# Side-chain changes in a minibinder against a mycobacterial DUF732 protein

A helical surface that mixes aliphatic side chains with amides and charges poses a chemical problem: a binder must cover the nonpolar patches without stranding their polar neighbours away from water. Such a surface formed the site on this target, a DUF732 domain-containing protein from Mycobacterium.

Target sequence: MKTFTMIPRAVFVVLASFLSVSSMTPPLARAEGTACESRGFDLATCDQYFLDDLRKRGVPFTDPGAAIRIGHGTADYLTQHPTMKGITAIANRLIKDNSNVNFTVQNAVNFIKVSAHYYGPPGLEEQLEAAAS

Starting minibinder, 74 residues: NKTKKIKFSEAKPFLEEVKEKFKKDNEAYMFIIANKKLEDEVKKIFEEVFKDEPSIKLGSFEEGDSVTFLVIKN

In silico complex, binder last:
């Protein structure tokens, strides 16, 4: 279990202006965008590369827009839970939510890798590889 | 392959089967044990079965009274 020192929510309510500043600190990686954008590509190109990589790895999807949204959500979740526990949780969710397309365990793992590679902040993919070591 | 719900008594033979399959494939495997209190016992079995395969990793996630395991080759 991760140690969590932010339990006292009452303190944060009193410091609402600090909450705005605090929420900006983690999203400052957002100002550089995703790892794909940091490599010099606009988001439309990153979306195309993301979908192409899913196809190359045999990950099925019926709705490209949904795949992109779920890819961002996957990367966002793993940014906050960059552990084997987090990977297992999101893989389980992906399989449950995609039963209509015969989504395999390997499909979920590949979707996670591709999502982190394109839509995670710089360094997330390496962080996940280290957690899996 | 798909997630398989197994009994605890089946965990070791299942993981040994997965170990043999990793000689032939690079698939990921997932299984569920209905009693989350057995999570540490399953982890011990994993460590014993895969002690000679450090590239193979185990993840776990508790949901309700169950625990789901993911076995991947890094």
């Amino acid at each position: 279990m991760k140690t969590f020192t932010m339990i006292p929510r009452a303190v944060f309510v009193v410091l609402a202006s600090f909450l705005s500043v605090s929420s900006m600190t983690p999203p400052l990686a957002r100002a550089e965008g995703t790892a794909c954008e940091s490599r010099g590509f606009d988001l439309a190109t990153c979306d195309q590369y993301f979908l192409d990589d899913l196809r190359k790895r045999g990950v099925p999807f019926t709705d490209p827009g949904a795949a992109i949204r779920i890819g961002h959500g996957t990367a966002d979740y793993l940014t906050q839970h960059p552990t084997m526990k987090g990977i297992t949780a999101i893989a389980n969710r992906l399989i449950k939510d995609n039963s209509n397309v015969n989504f395999t365990v390997q499909n979920a793992v590949n979707f996670i890798k591709v999502s982190a590679h394109y839509y995670g902040p710089p360094g997330l993919e390496e962080q996940l590889e280290a957690a899996a070591s | 392959n798909k997630t398989k719900k197994i009994k605890f008594s089946e965990a070791k033979p299942f993981l040994e089967e997965v170990k043999e399959k990793f000689k032939k494939d690079n698939e990921a495997y997932m299984f569920i044990i209905a009693n989350k209190k057995l999570e540490d016992e399953v982890k011990k079995i994993f460590e014993e079965v895969f002690k000679d395969e450090p590239s193979i990793k185990l993840g776990s996630f508790e949901e309700g009274d169950s625990v789901t395991f993911l076995v991947i080759k890094n």

Three binder strands initially faced target residues including M84, T88, N92 and K96, while binder loops reached target N102, V105 and Q106. All structures and outcomes were computational predictions, and none was measured. Each trial changed the incumbent, the best design so far, and was compared with it.

## The strands and the N-terminal loop

Trial 1 combined G59P with E63D and was far inferior by the score. Binder G59, in the second strand, had grazed target M84 and T88, while E63 had hydrogen-bonded to target N92 and formed a salt bridge with K96. The variant could not be placed reliably. Proline may have distorted the strand, or the shorter aspartate may have fallen short of its partners.

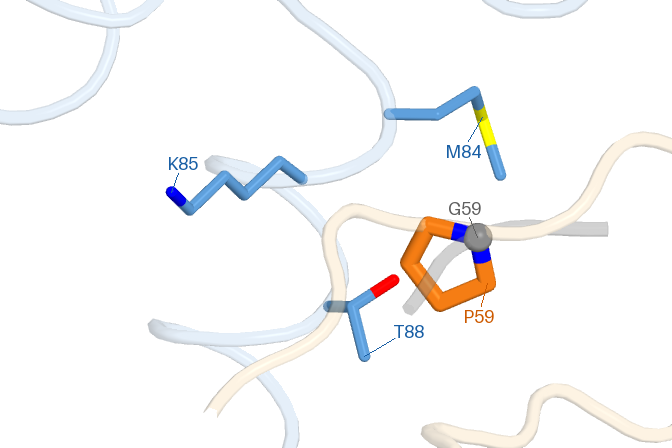
G59P laid onto the earlier pose, with the old side chain gray, the new one orange, and target M84, K85 and T88 blue. Here and below, any dashes link polar atoms that lie close in one sampled model; the description keeps to bonds found in a majority of the models.

Trial 2, N26D with M30F, also scored as far inferior. Binder loop residue N26 had only brushed target Q106, but M30, in the first strand, had rested against target A91, N92, I95 and V105. No dependable pose emerged, perhaps because a rigid ring could not fit where flexible methionine had.

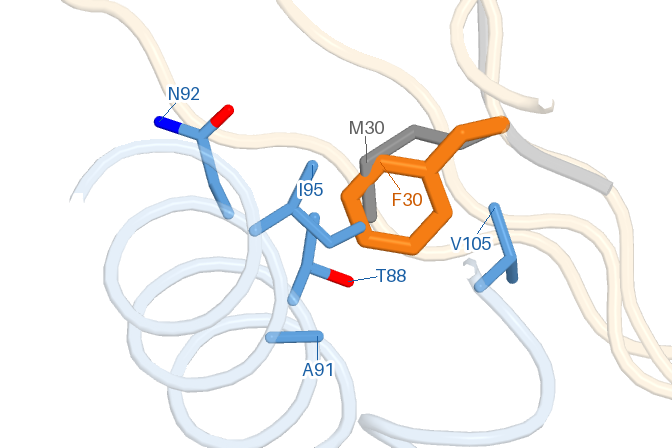
M30F with target T88, A91, N92, I95 and V105.

Trial 3 introduced T3I and I32E and was far superior by the score. In the binder's N-terminal loop, T3 had scarcely reached target I95 and V105, whereas I3 packed against N92 and I95, although binder M30 lost its own contact with I95. Position 32, in the first strand, had no steady target contact before or after. Better nonpolar coverage by I3 was a plausible explanation, but neither change was tested alone. Both were carried forward.

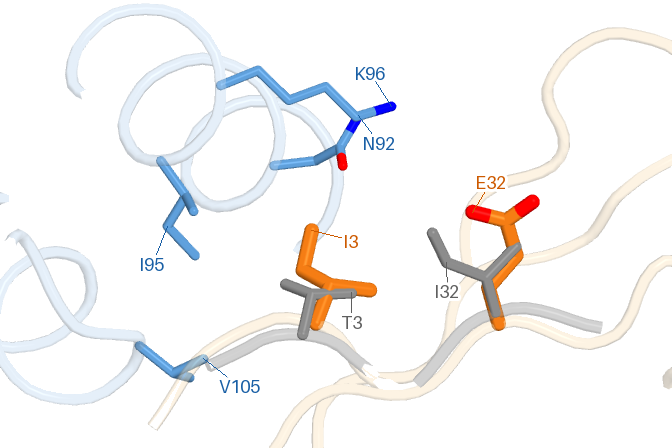
T3I and I32E with target N92, I95, K96 and V105.

In trial 4, N1F with N26L proved far inferior to the new incumbent. Binder N1 had lain against target V105 and shared a backbone hydrogen bond with it, while N26 had skimmed target Q106. With no reliable pose, the contacts could not show which hydrophobic replacement was at fault.

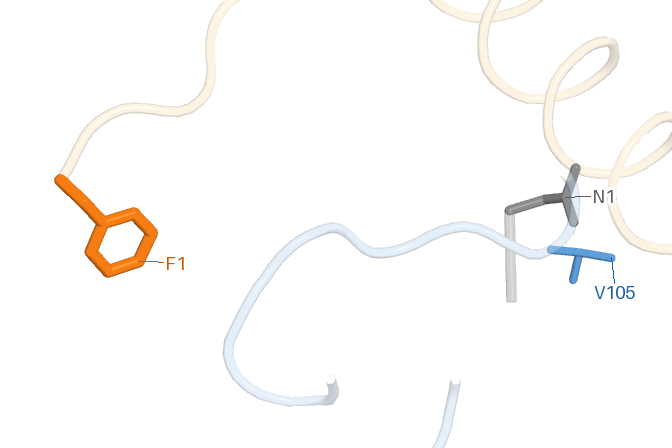
N1F laid onto the earlier pose beside target V105.

Trial 5 paired S60N with F69N, and the score rated it far inferior. Binder S60, in the second strand, had made only glancing contact with target K85 and T88, as had F69, in the third, with T88. Such marginal contacts did not explain why the variant lacked a credible pose, though losing the aromatic ring may have disturbed the binder's own fold.

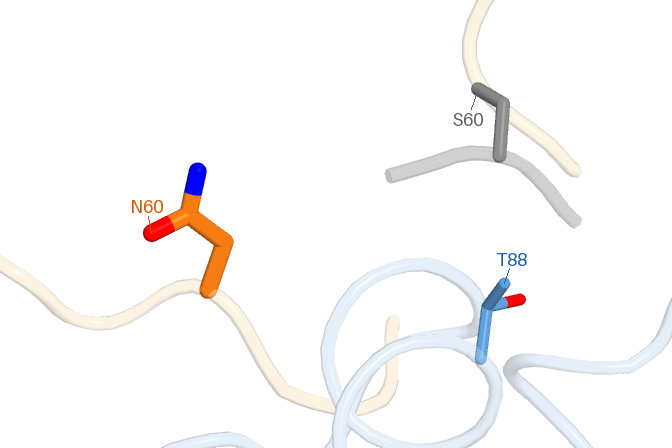
S60N laid onto the earlier pose beside target T88.

## The loop at target Q106 and the strands near target M84

Trial 6, E27A with A28R, was far inferior by the score. Binder E27 had leaned on target Q106, and A28 had packed against target V105 and Q106 while hydrogen-bonding to Q106 through its backbone. The variant's placement was uncertain. Arginine may have been too bulky for a loop lying so close to the helix.

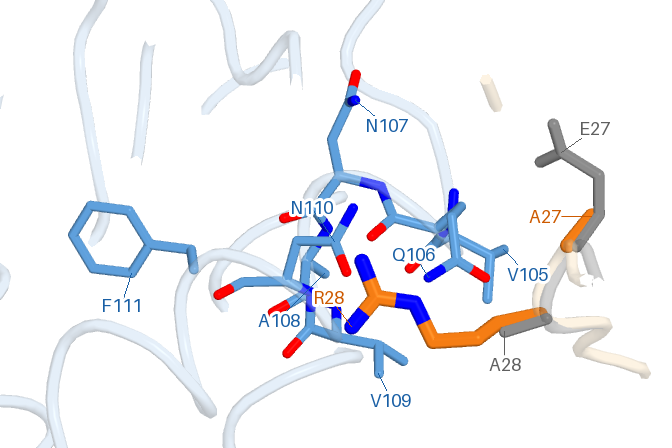
E27A and A28R laid onto the earlier pose near target V105, Q106 and V109.

E27S and G59L, in trial 7, gave a far inferior design. Serine shortened the binder side chain that had met target Q106, and leucine added bulk where glycine had just reached target M84 and T88. Crowding at that strand was possible, but there was no trustworthy pose to confirm it.

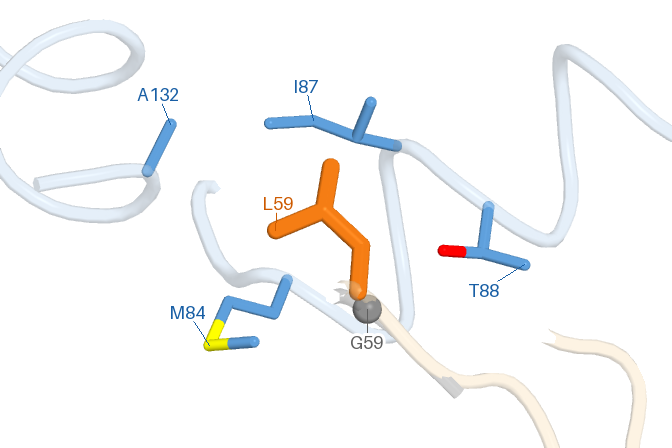
G59L with target M84, I87, T88 and A132.

Trial 8 combined A28M with L70M and scored as far inferior. Binder M28 touched target Q106 and V109 but lacked alanine's V105 contact and backbone hydrogen bond. In the third strand, M70 extended leucine's contact with target T88 to M84 and I87. Elsewhere, binder I3 gained target K96, binder T68 gained packing and a hydrogen bond with target N92, and binder K57 lost target A132. The added contacts apparently did not offset the losses.

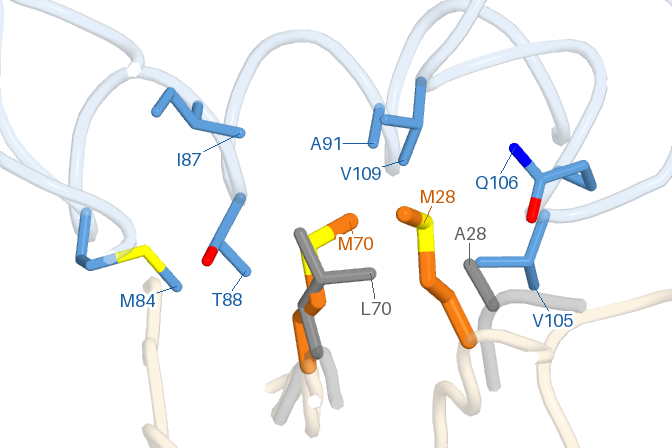
A28M and L70M with target M84, I87, T88, V105, Q106 and V109.

Trial 9, E27S with G59A, was likewise far inferior. Binder S27 kept only a faint contact with target Q106. A59 settled against target M84, but binder I72 lost that residue, suggesting that even a methyl group could rearrange the local packing. Alanine allowed a defined pose where leucine had not, yet its cost could not be separated from that of E27S.

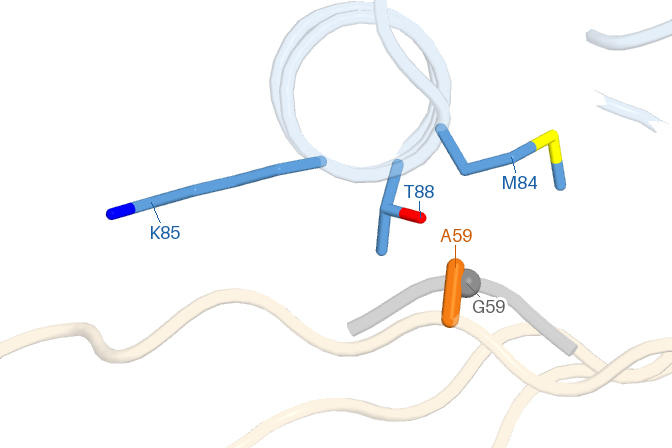
G59A with target M84, K85 and T88.

In trial 10, K57A with G59S was far inferior by the score. Binder K57, in the second strand, had stretched along target A132 and S133, a reach that alanine lacks. Serine added a hydroxyl where glycine had approached target M84 and T88. Either change might explain why no convincing pose was found.

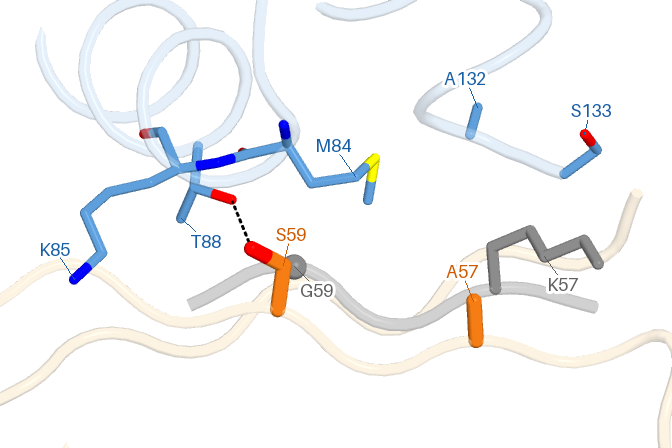
K57A and G59S with target M84, T88, A132 and S133.

Trial 11 introduced A28P and E53M and was superior by the score. Binder P28 kept alanine's packing against target V105 and Q106 and added V109. The backbone hydrogen bond to Q106 disappeared, as did the packing of binder N1 against V105. Loop position 53 made no steady target contact in either form. Proline may have stiffened its loop while covering both valines, which M28 had not done, although E53M could also have contributed. Both changes entered the incumbent.

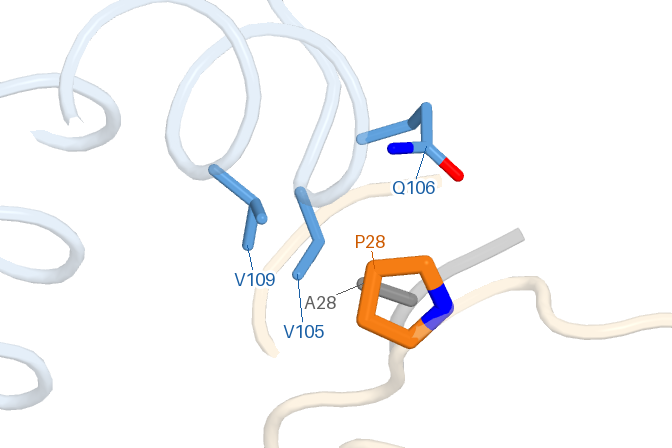
A28P with target V105, Q106 and V109.

## The contacts around target V105 and K96

Trial 12, N1I with E63V, scored as far inferior. The binder adopted a different pose, in which its first residue exchanged the backbone hydrogen bond with target V105 for one with P60 and nestled among target F61, A67, I70, F103 and F111. Binder V63 met target R69, without glutamate's bonds to N92 and K96. Removing a charged anchor while adding a hydrophobic terminus may have encouraged the move.

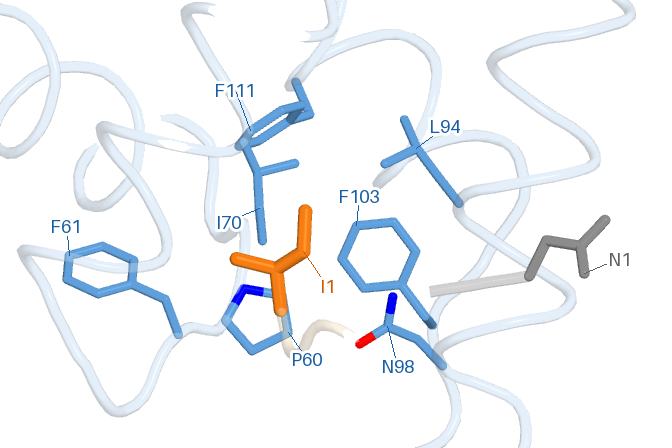
N1I, with the old binder laid onto the new pose, near target P60, F61, I70, F103 and F111.

E27R and P28K made trial 13 far inferior by the score. Binder E27 by then only grazed target Q106, whereas P28 covered V105, Q106 and V109. The variant had no reliable placement. Two long cationic side chains probably suited this compact patch poorly, particularly with target K113 nearby.

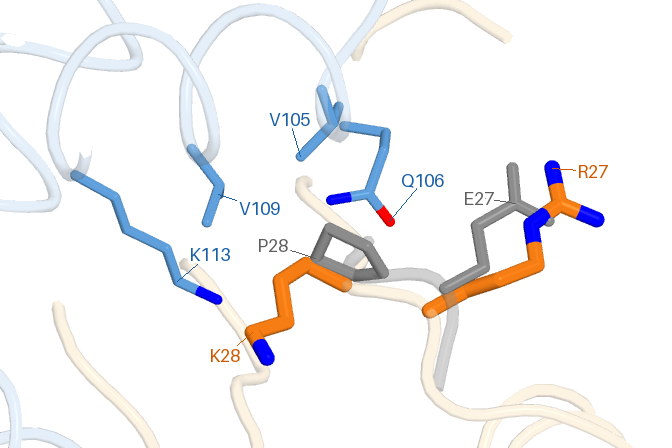
E27R and P28K laid onto the earlier pose near target V105, Q106, V109 and K113.

Trial 14 paired E32K with I72F and was inferior by the score. In the incumbent, binder E32 had come to form a salt bridge with target K96, while the like-charged K32 found no steady partner. In the third strand, F72 kept isoleucine's contact with target M84 but traded V109 for A132. Binder N1 also lost its backbone hydrogen bond to target V105, so the charge reversal was only one possible cause.

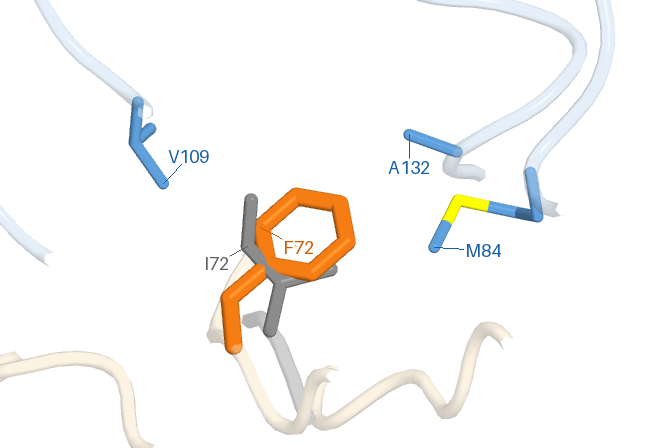
I72F with target M84, V109 and A132.

## The second strand over target T88

In trial 15, F61Y with L70R proved far inferior. Binder F61 had covered target K85, T88 and A89, with L70 also on T88. In an altered pose, Y61 met target P64, G65 and I68, while R70 touched target I68, formed a salt bridge with D47 and hydrogen-bonded to H72. Burying a charge beside T88 may have disfavored the original arrangement.

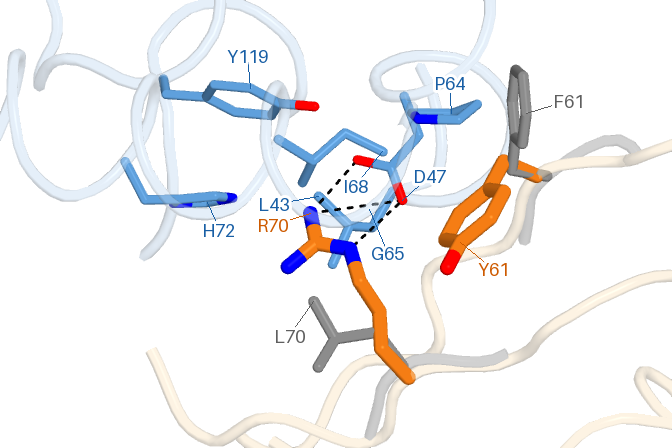
F61Y and L70R, with the old binder laid onto the new pose, near target D47, P64, I68 and H72.

Trial 16, P28N with G59W, was far inferior by the score. The binder again shifted: N28 hydrogen-bonded to target D76, away from proline's valine patch, and W59 lay against target I70, I90 and R93. The indole probably could not fit where glycine had approached target M84 and T88.

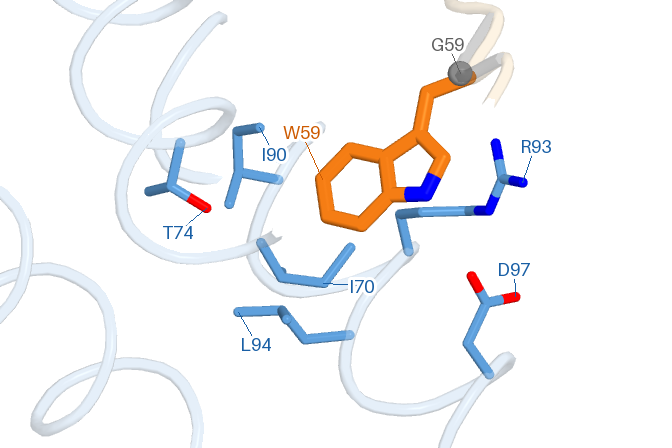
G59W, with the old binder laid onto the new pose, near target I70, I90 and R93.

Trial 17 combined N35D with F61D, and the score rated it superior. Binder D61 retained phenylalanine's contacts with target T88 and A89, gave up K85 and added a hydrogen bond to N92. Loop position 35 had no steady target contact before or after. Binder L70 gained target M84, while I72 lost target V109. A carboxylate plausibly suited this polar, basic stretch of helix, though the two changes were not separated. Both were kept.

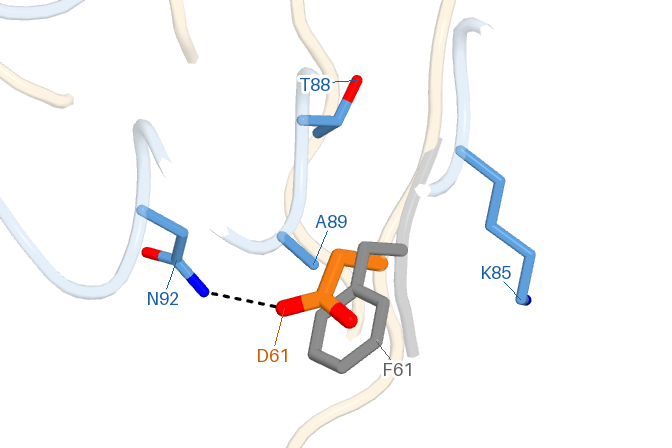
F61D with target K85, T88, A89 and N92.

## The interface as a whole

The best design carried T3I, A28P, I32E, N35D, E53M and F61D. It was far superior to the start by the score, and its interface was predicted with confidence.

Final sequence: NKIKKIKFSEAKPFLEEVKEKFKKDNEPYMFEIADKKLEDEVKKIFEEVFKDMPSIKLGSDEEGDSVTFLVIKN

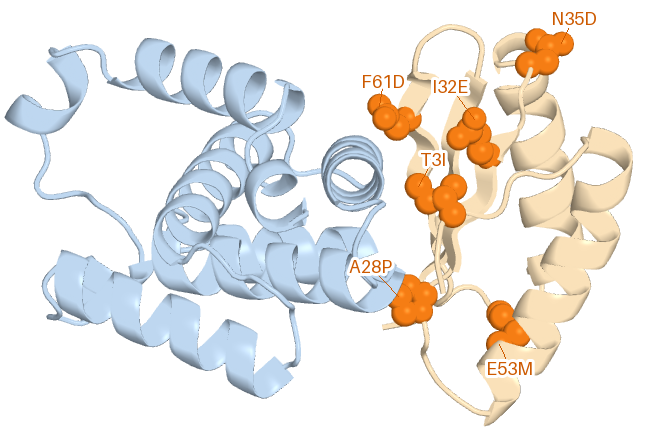
The final complex, with the target pale blue, the binder pale orange and side chains that differ from the start as orange spheres.

The predictions favored moderately sized nonpolar side chains on the target's aliphatic patches: binder I3 on target I95, P28 on V105 and V109, M30 on A91 and V105, and L70 and I72 on M84. They favored acidic partners for the polar residues, with binder D61 and E63 hydrogen-bonding to target N92, E32 and E63 pairing with target K96, and E63 also reaching target R93. At the edges, the preferred design kept binder N1's backbone bond to target V105, binder K2 beside target V101 and N102, and binder K57 along the target's C-terminus.

The predictions argued against replacing binder G59, placing long side chains at position 28, putting hydrophobic residues at position 1 or a charge at 70, and removing the acids facing target K96. Because every change came with a partner, these preferences remain inferences.